# Designing a minibinder for a Halobacteriovorax response regulatory domain

The target is a response regulatory domain-containing protein from Halobacteriovorax. The site is a helix bearing both hydrophobic and acidic side chains, together with neighbouring loops and the start of another helix. The binder has 93 residues and meets this surface with its second and third helices.

Target sequence: MTKKILLLDDEEGLLDLLGDFVEDMGHEVELFSNPIAALESYKNASDDYKMIITDHTMPELSGLSLISQVRETNKEIPCILTSGTAFDEIESLTSSDANFYYLKKPYKKVNLQELLDKINC

Starting binder: QKKIDFKEFLRDILSALKKIVKKAEDSEDPDEVKELLDEIFDKAWEIYAVYQQMKNNSDPNGDIEELYKEFLKMIKALFKKLDKLLKEREKKQ

A model of the two together, with the target as the first chain:
């Protein structure tokens, strides 16, 4: 049974489309539009996931806050944060967490592909 | 004051998407079809970016949002169509 990518973005139309792109790149994906539900699913079945891709700006729980909670129990799972704007915490995390990655929105399909290939999942 | 006409923008997007699809249907080269799939992905981001600029404008009936959602659904359908074509071209090679 292959592990899947947890893909989280509260923009449902974009989420659905990105899911298709990630599947085209050869990965099984589970889609979440609600960050609380995504975090609960991860906590209940963390062994099912090989990577987290999450948007940052979402109601109720930001992407960074979700990643921070994941890091309480898993320092190694690759986490890709996507955001329309960069901010200082991203630069700090990129330097201090070898498994944290950032993609600025908008990004090209090739940029996501190259990052997924680099992570070797 | 500059005002983006979302309907005019989407007409231009539709024209570009029709060209992409026709080119993919006419192509025997899987690498060309892969590039055309990347162009469809780029169009999705263009629609998203313009919509984000406009959603702070008044949209009392939800007309702008409805058009946006319709176009993202069309993009998804076209992506699936071209992905199917790509797989058919790869089998012939």
């Amino acid at each position: 049974m292959t592990k899947k990518i947890l893909l989280l973005d509260d923009e449902e139309g974009l989420l659905d489309l990105l899911g298709d792109f990630v599947e085209d790149m050869g990965h099984e994906v589970e889609l979440f539009s609600n960050p609380i539900a995504a975090l609960e699913s991860y906590k209940n079945a963390s062994d099912d996931y090989k990577m987290i891709i999450t948007d940052h700006t979402m109601p109720e729980l930001s992407g960074l806050s979700l990643i921070s909670q994941v890091r309480e129990t898993n320092k190694e799972i690759p986490c890709i944060l996507t955001s329309g704007t960069a901010f200082d915490e991203i630069e700090s995390l990129t330097s201090s967490d070898a498994n944290f990655y950032y993609l600025k929105k908008p990004y090209k399909k090739v940029n996501l592909q190259e990052l997924l290939d680099k992570i070797n999942c | 004051q500059k005002k983006i006409d979302f309907k005019e923008f989407l007409r231009d997007i539709l024209s570009a998407l029709k060209k992409i699809v026709k080119k993919a249907e006419d192509s025997e080269d899987p690498d060309e079809v892969k590039e055309l799939l990347d162009e469809i992905f780029d169009k999705a981001w263009e629609i998203y970016a313009v919509y984000q600029q406009m959603k702070n404008n008044s949209d009392p009936n939800g007309d702008i949002e409805e058009l946006y959602k319709e176009f993202l659904k069309m993009i998804k359908a076209l992506f699936k169509k071209l992905d199917k074509l790509l797989k058919e071209r790869e089998k012939k090679q």

All structures and binding effects described here are computed predictions, and none has been measured. Each round makes one or more substitutions in the incumbent, the best binder so far, and is judged against it.

## The hydrophobic patch and its surroundings

What happens in round 1, when binder Phe41 is changed to Ile?

Prediction: The modelled interface deteriorates, and Phe41 stays. Its ring in helix 2 lies against target Leu18, Phe21, Tyr107, Lys108 and Lys109. With Ile, the binder cannot be placed reliably. A smaller, branched side chain probably cannot span this broad patch.

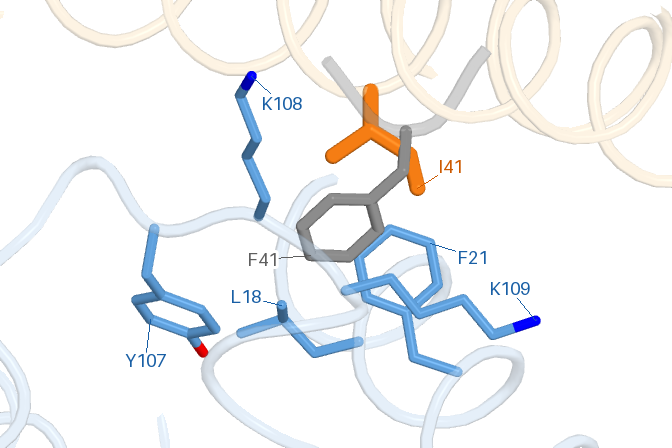
Phe41 to Ile near target Leu18, Phe21 and Tyr107, with the old side chain gray, the new one orange and target residues blue. Throughout, dashed lines are the polar contacts of just the one model drawn; only those that persist from model to model count as bonds in the text.

Round 2 combines Asp42 to Gln, Trp45 to Ile, Lys76 to Val and Lys80 to Thr. How does the binder fare?

Prediction: Predicted affinity falls sharply, and the set is discarded. In the incumbent, Asp42 pairs with target Lys108, Lys76 with target Asp16 and Asp20, and Lys80 with target Asp20. Binder Trp45 covers target Leu14 and the Lys105 to Tyr107 loop. The variant has no dependable binding position. Losing charge pairs and a large ring together could explain this, but no single substitution can be blamed.

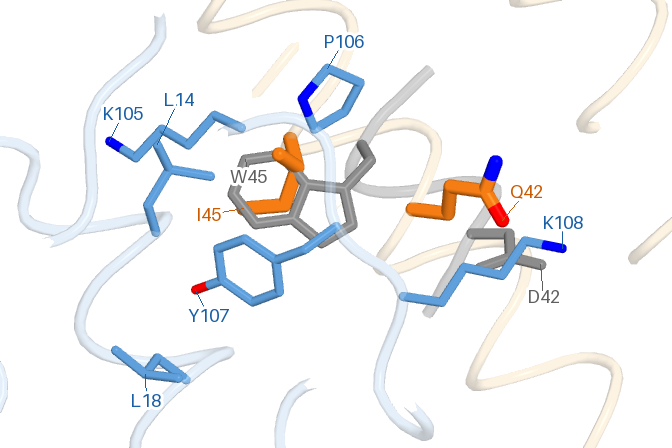
Trp45 to Ile and Asp42 to Gln beside target Leu14, Pro106, Tyr107 and Lys108.

## The edges of the site

What does Asp83 to Lys do in round 3?

Prediction: The modelled interface improves, and Lys83 joins the incumbent. Binder Asp83, in helix 3, sits close to target Asp24, which is also negative. Lys instead rests against that residue and forms a salt bridge. Turning repulsion into attraction is the likely benefit, even though binder Lys80 loses its bridge to target Asp20.

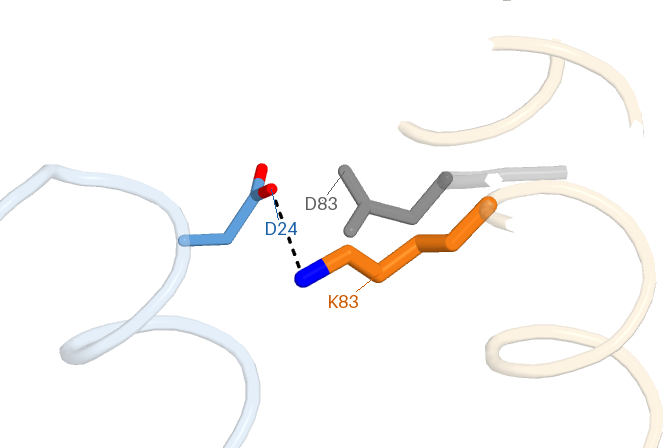
Asp83 to Lys beside target Asp24.

How does the design respond to Leu72 to Glu in round 4?

Prediction: Predicted affinity falls steeply, so Leu72 remains. This helix 3 residue lies on target Gly13 and Leu14, and the Glu variant yields no trustworthy arrangement of the complex. A carboxylate is probably costly to bury on this nonpolar spot, especially with target acids nearby.

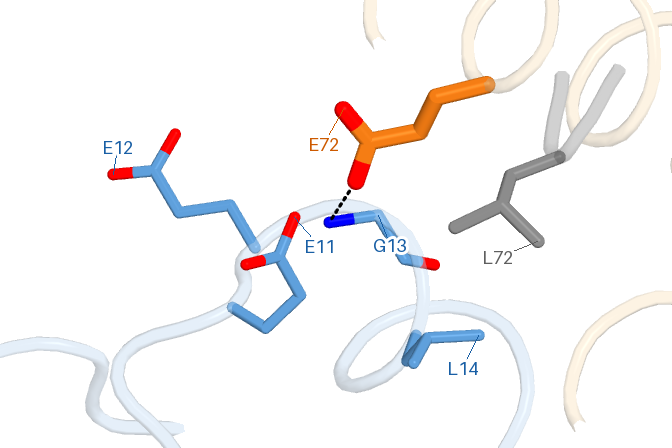
Leu72 to Glu near target Glu11, Glu12, Gly13 and Leu14.

Round 5 changes Ala49 to Arg. What follows?

Prediction: The modelled interface is about as good as before, and Ala49 is retained. Binder Ala49 only grazes target Pro106, and Arg finds no lasting partner. The added length and charge appear to go unused.

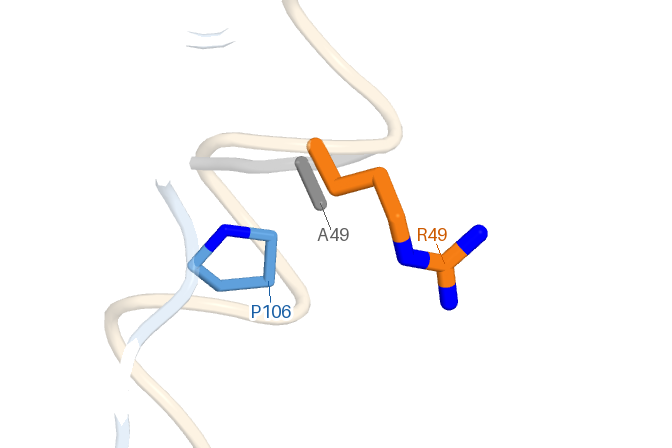
Ala49 to Arg near target Pro106.

What comes of Lys84 to Arg in round 6?

Prediction: Predicted affinity holds roughly steady, and the substitution is not adopted. Neither side chain at this helix 3 position engages the target consistently. Binder Leu72 slips off target Leu14, at no apparent cost.

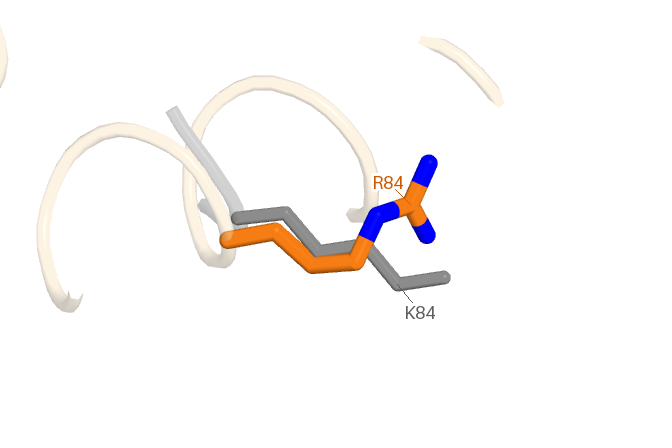
Lys84 to Arg, with no target residue close enough to draw.

Round 7 tries Lys34 to Arg in helix 2. What is the effect?

Prediction: Predicted affinity rises, and Arg34 is carried forward. Binder Lys34 has no regular partner, whereas Arg forms a salt bridge with target Asp24, despite coming near the positive target Lys109. Binder Trp45 also gains contact with target Leu18. Unlike position 84, this one has an acid within range, which Arg's long, broad tip probably reaches more easily than Lys does.

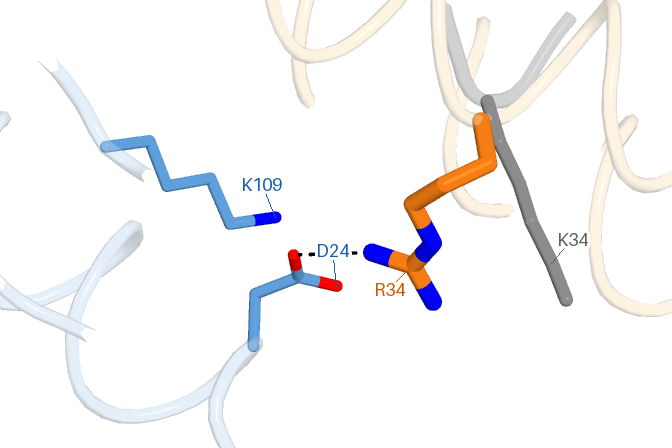
Lys34 to Arg near target Asp24 and Lys109.

Where does Tyr68 to Leu take the design in round 8?

Prediction: The modelled interface deteriorates, and the incumbent keeps Tyr68. This helix 3 residue leans on target Glu11 and hydrogen bonds to it. Leu is shorter, has no hydroxyl and hardly reaches the acid, which suggests that this edge needs a hydrogen bond donor with some reach.

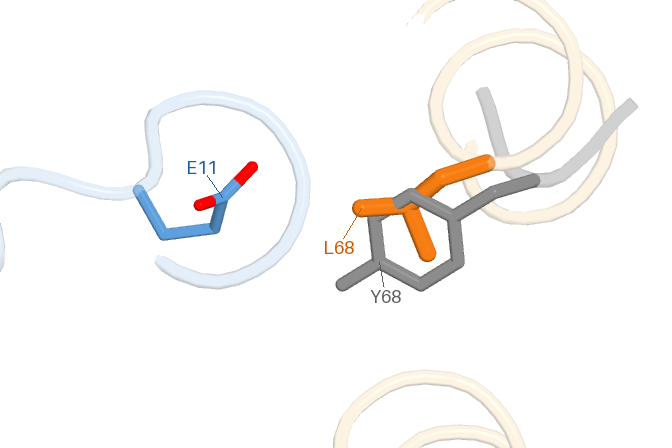
Tyr68 to Leu beside target Glu11.

## Along the target's first helix

In round 9, what does Lys76 to Arg change?

Prediction: The modelled interface improves, making this the new incumbent. Binder Lys76 already forms salt bridges with target Asp16 and Asp20 and lies against the former. Arg preserves those contacts and also settles against target Leu17 and Asp20. Its flat guanidinium group seems to fit more closely while supplying the same charge.

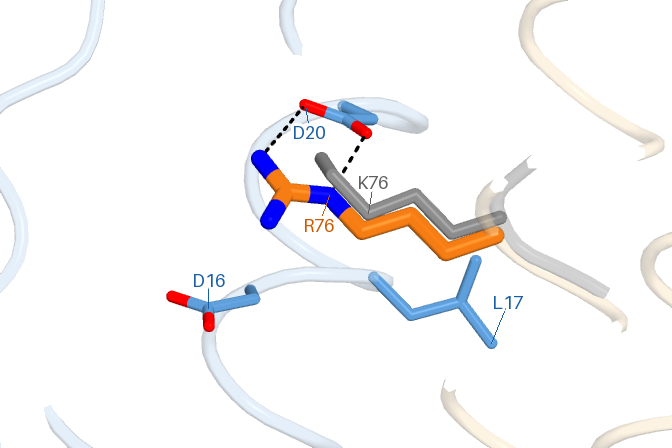
Lys76 to Arg among target Asp16, Leu17 and Asp20.

And what of Arg76 to Asn in round 10?

Prediction: Predicted affinity falls a long way, and Arg76 stays. Asn touches target Leu17 and hydrogen bonds to the backbone of target Gly13, but the bridges from this position to target Asp16 and Asp20 vanish. Binder Lys83 picks up target Asp20, while binder Arg34 loses target Asp24. A short, neutral amide appears to be a poor replacement for a long cation here.

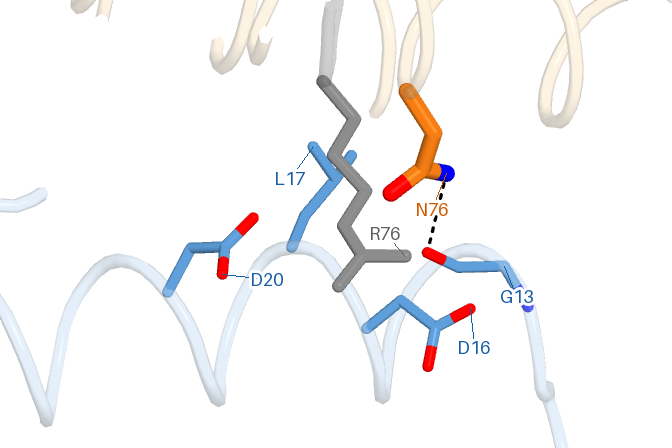
Arg76 to Asn near target Gly13, Asp16, Leu17 and Asp20.

Round 11 brings together Phe41 to Tyr, Tyr68 to His, Lys80 to His and Lys83 to His. What results?

Prediction: The modelled interface deteriorates greatly, and none of these is kept. Binder Tyr41 still lies on target Leu18 and Phe21, but leaves Leu17 for Lys108, Lys109 and a hydrogen bond to the Tyr107 backbone. Binder His68, His80 and His83 hydrogen bond to target Glu11, Asp20 and Asp24, respectively. However, position 68 loses its packing, and position 83 both its packing and its salt bridge. Mostly neutral His may serve these acids poorly, though the individual effects cannot be separated.

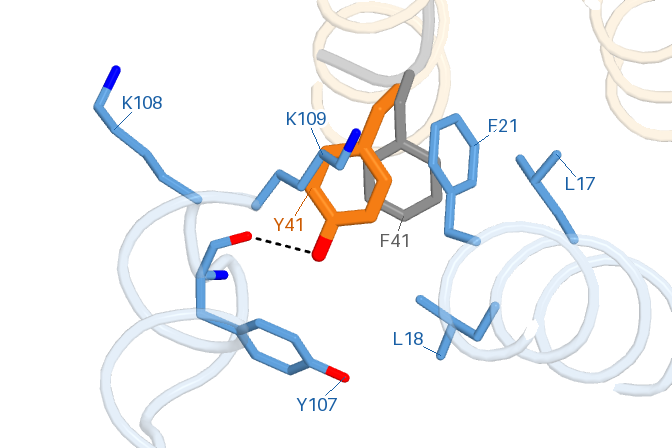
Phe41 to Tyr near target Leu17, Leu18, Phe21 and Tyr107.

How does Arg76 to Leu play out in round 12?

Prediction: There is a large fall in predicted affinity, so Arg76 is again retained. Leu keeps contact with target Asp16 and Leu17 but cannot form the salt bridges to Asp16 and Asp20. Taken with the Asn result, this points to positive charge as the main requirement at binder position 76.

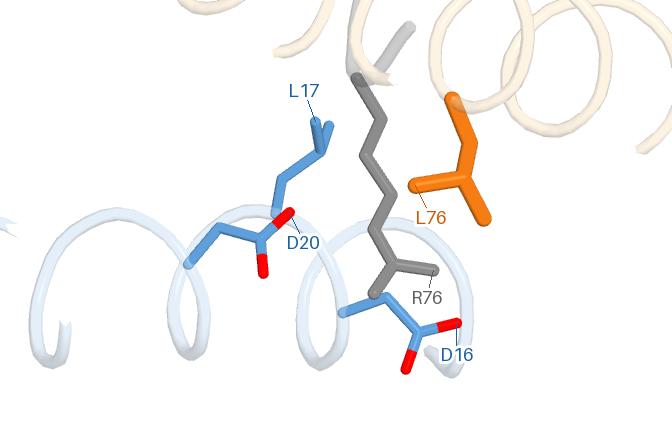
Arg76 to Leu beside target Asp16, Leu17 and Asp20.

What happens with Phe79 to Gln in round 13?

Prediction: The modelled interface deteriorates severely, and Phe79 remains. Its ring in helix 3 covers target Asp20, Phe21 and Asp24, while Gln merely brushes target Leu17. Salt bridges from binder Arg34 to target Asp24 and from binder Asp38 to target Lys109 also disappear. The ring may therefore steady this whole end of the interface.

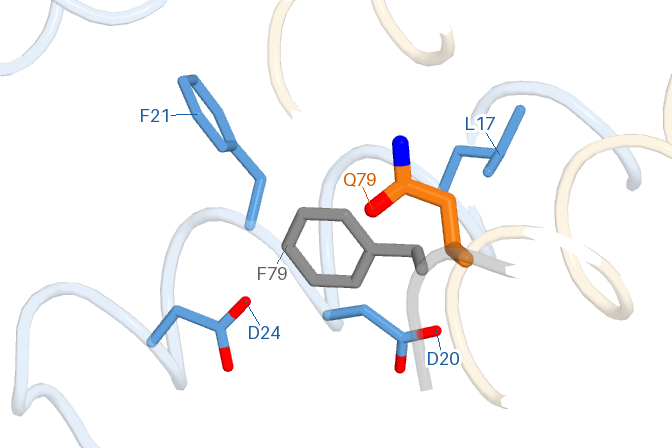
Phe79 to Gln near target Leu17, Asp20, Phe21 and Asp24.

## From the target's Leu14 to its Phe21

Round 14 tests Trp45 to Met. What does the model make of it?

Prediction: Predicted affinity is essentially unchanged, and the incumbent keeps Trp45. Trp touches target Leu14, Leu18, Lys105, Pro106 and Tyr107, and hydrogen bonds to the backbone of the last. Met holds only Pro106 and Tyr107. Meanwhile, binder Leu37 gains target Phe21, and binder Phe41 trades target Leu17 for Tyr107 and Lys108. These shifts may compensate, and the Trp hydrogen bond appears dispensable.

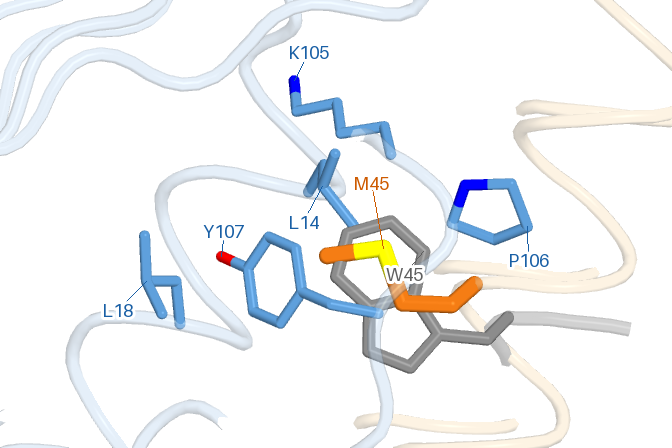
Trp45 to Met near target Leu14, Leu18, Pro106 and Tyr107.

In round 15, what is the joint effect of Ala44 to Gly, Trp45 to Met, Tyr48 to Trp and Leu72 to Tyr?

Prediction: The modelled interface improves, and the whole set enters the incumbent. Binder Trp48 adds target Glu11 to the Leu14 and Lys105 that Tyr touched. Binder Tyr72 extends beyond target Gly13 and Leu14 to Leu17. Binder Met45 lies along target Leu14 and the Lys105 to Tyr107 loop, while binder Gly44, like Ala, scarcely meets target Leu17.

The smaller residues may make room for the larger rings. Met45 makes little difference alone and the others are not tested singly, so the credit belongs to the combination.

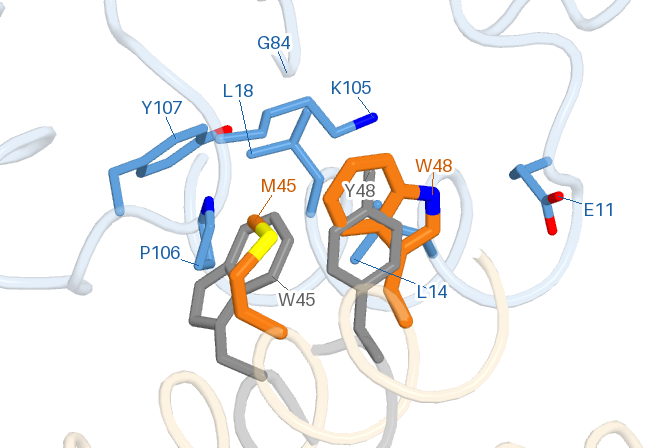
Trp45 to Met and Tyr48 to Trp around target Glu11, Leu14, Lys105 and Pro106.

What does Gly44 to Ile bring in round 16?

Prediction: Predicted affinity falls, and Gly44 stays. Ile makes fuller contact with target Leu17 and reaches Phe21. However, binder Leu37 loses target Phe21, and binder Met45 loses target Leu14. Although other contacts form, the added bulk may displace neighbours that already fit well.

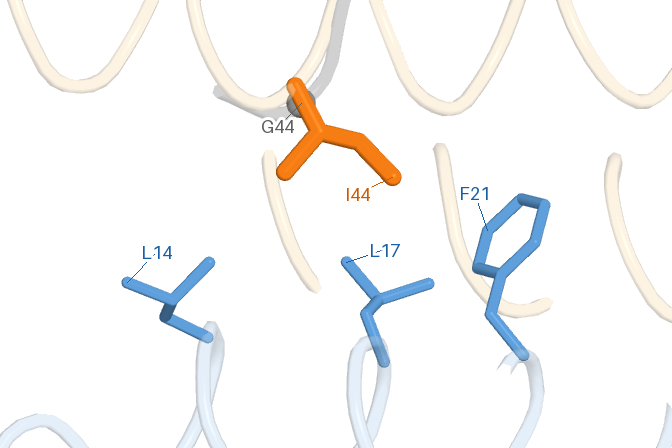
Gly44 to Ile near target Leu14, Leu17 and Phe21.

Round 17 changes Ile75 to Met in helix 3. How does it compare?

Prediction: Predicted affinity rises, and Met75 is adopted. Ile rests on target Leu17 and Met only skims it, so the direct contact does not explain the result. Elsewhere, binder Ile40 gains target Phe21, binder Phe41 gains target Leu112, and binder Met45 gains target Leu18. Flexible, unbranched Met perhaps lets helix 2 sit more snugly.

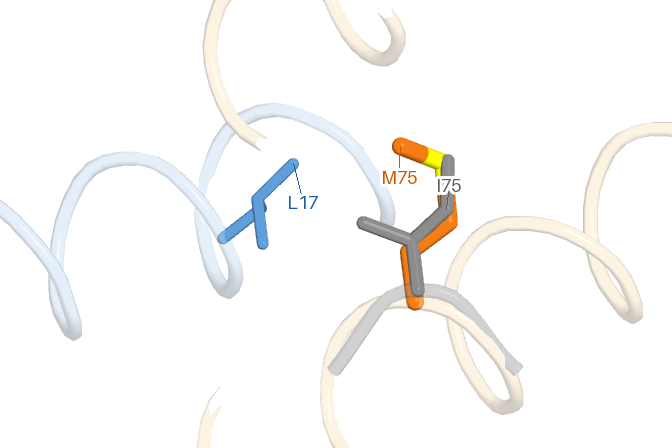
Ile75 to Met beside target Leu17.

What difference does Leu37 to Ile make in round 18?

Prediction: The modelled interface neither improves nor deteriorates appreciably, and Leu37 is retained. Both side chains lie against target Phe21 from helix 2, so this position seems to accept either shape.

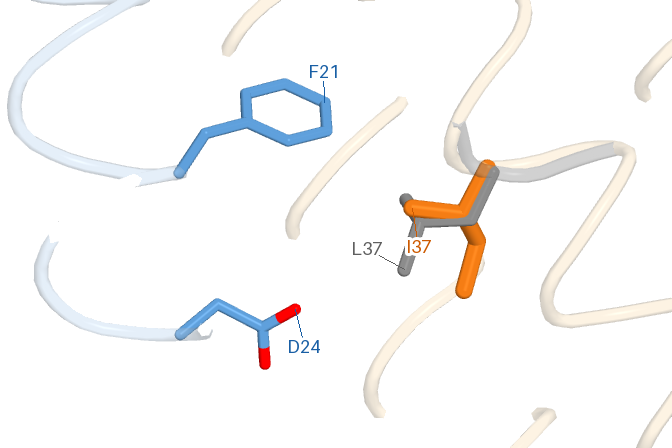
Leu37 to Ile near target Phe21 and Asp24.

## The whole interface

The best design is the incumbent from round 17. It differs from the starting binder by Arg34, Gly44, Met45, Trp48, Tyr72, Met75, Arg76 and Lys83. Its modelled interface is much better than the starting one and is predicted with confidence.

Final binder: QKKIDFKEFLRDILSALKKIVKKAEDSEDPDEVRELLDEIFDKGMEIWAVYQQMKNNSDPNGDIEELYKEFYKMMRALFKKLKKLLKEREKKQ

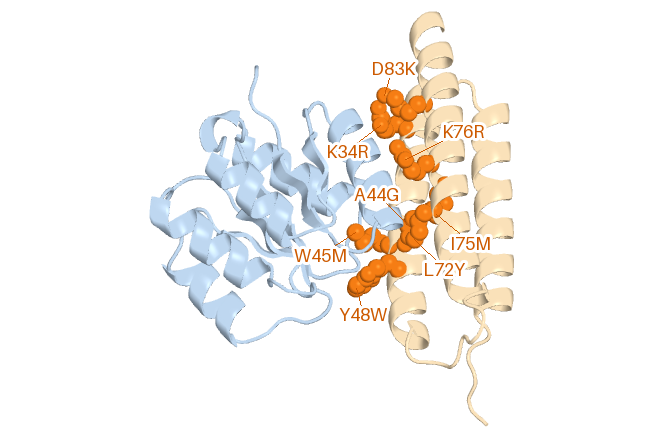
The final complex, with the target pale blue, the binder pale orange and side chains that differ from the start shown as orange spheres.

The predictions favor a hydrophobic centre, with binder Phe41 and Phe79 flanking target Phe21. Around target Leu14 and Leu17, they favor binder Met45, Trp48 and Tyr72 together with Gly44, and Met rather than Ile at position 75.

Along the target's acidic edge, they favor long, positive side chains: binder Arg76 for target Asp16 and Asp20, and binder Arg34 and Lys83 for target Asp24. Target Glu11 suits a hydrogen bond donor such as binder Tyr68. Adding charge where it finds no partner, as at binder position 49, brings no predicted gain.

The choices to avoid in the binder, according to the predictions, are an acid at 72 or 83, a neutral residue at 76, a bulky one at 44, and replacements that give up the rings at 41, 68 or 79.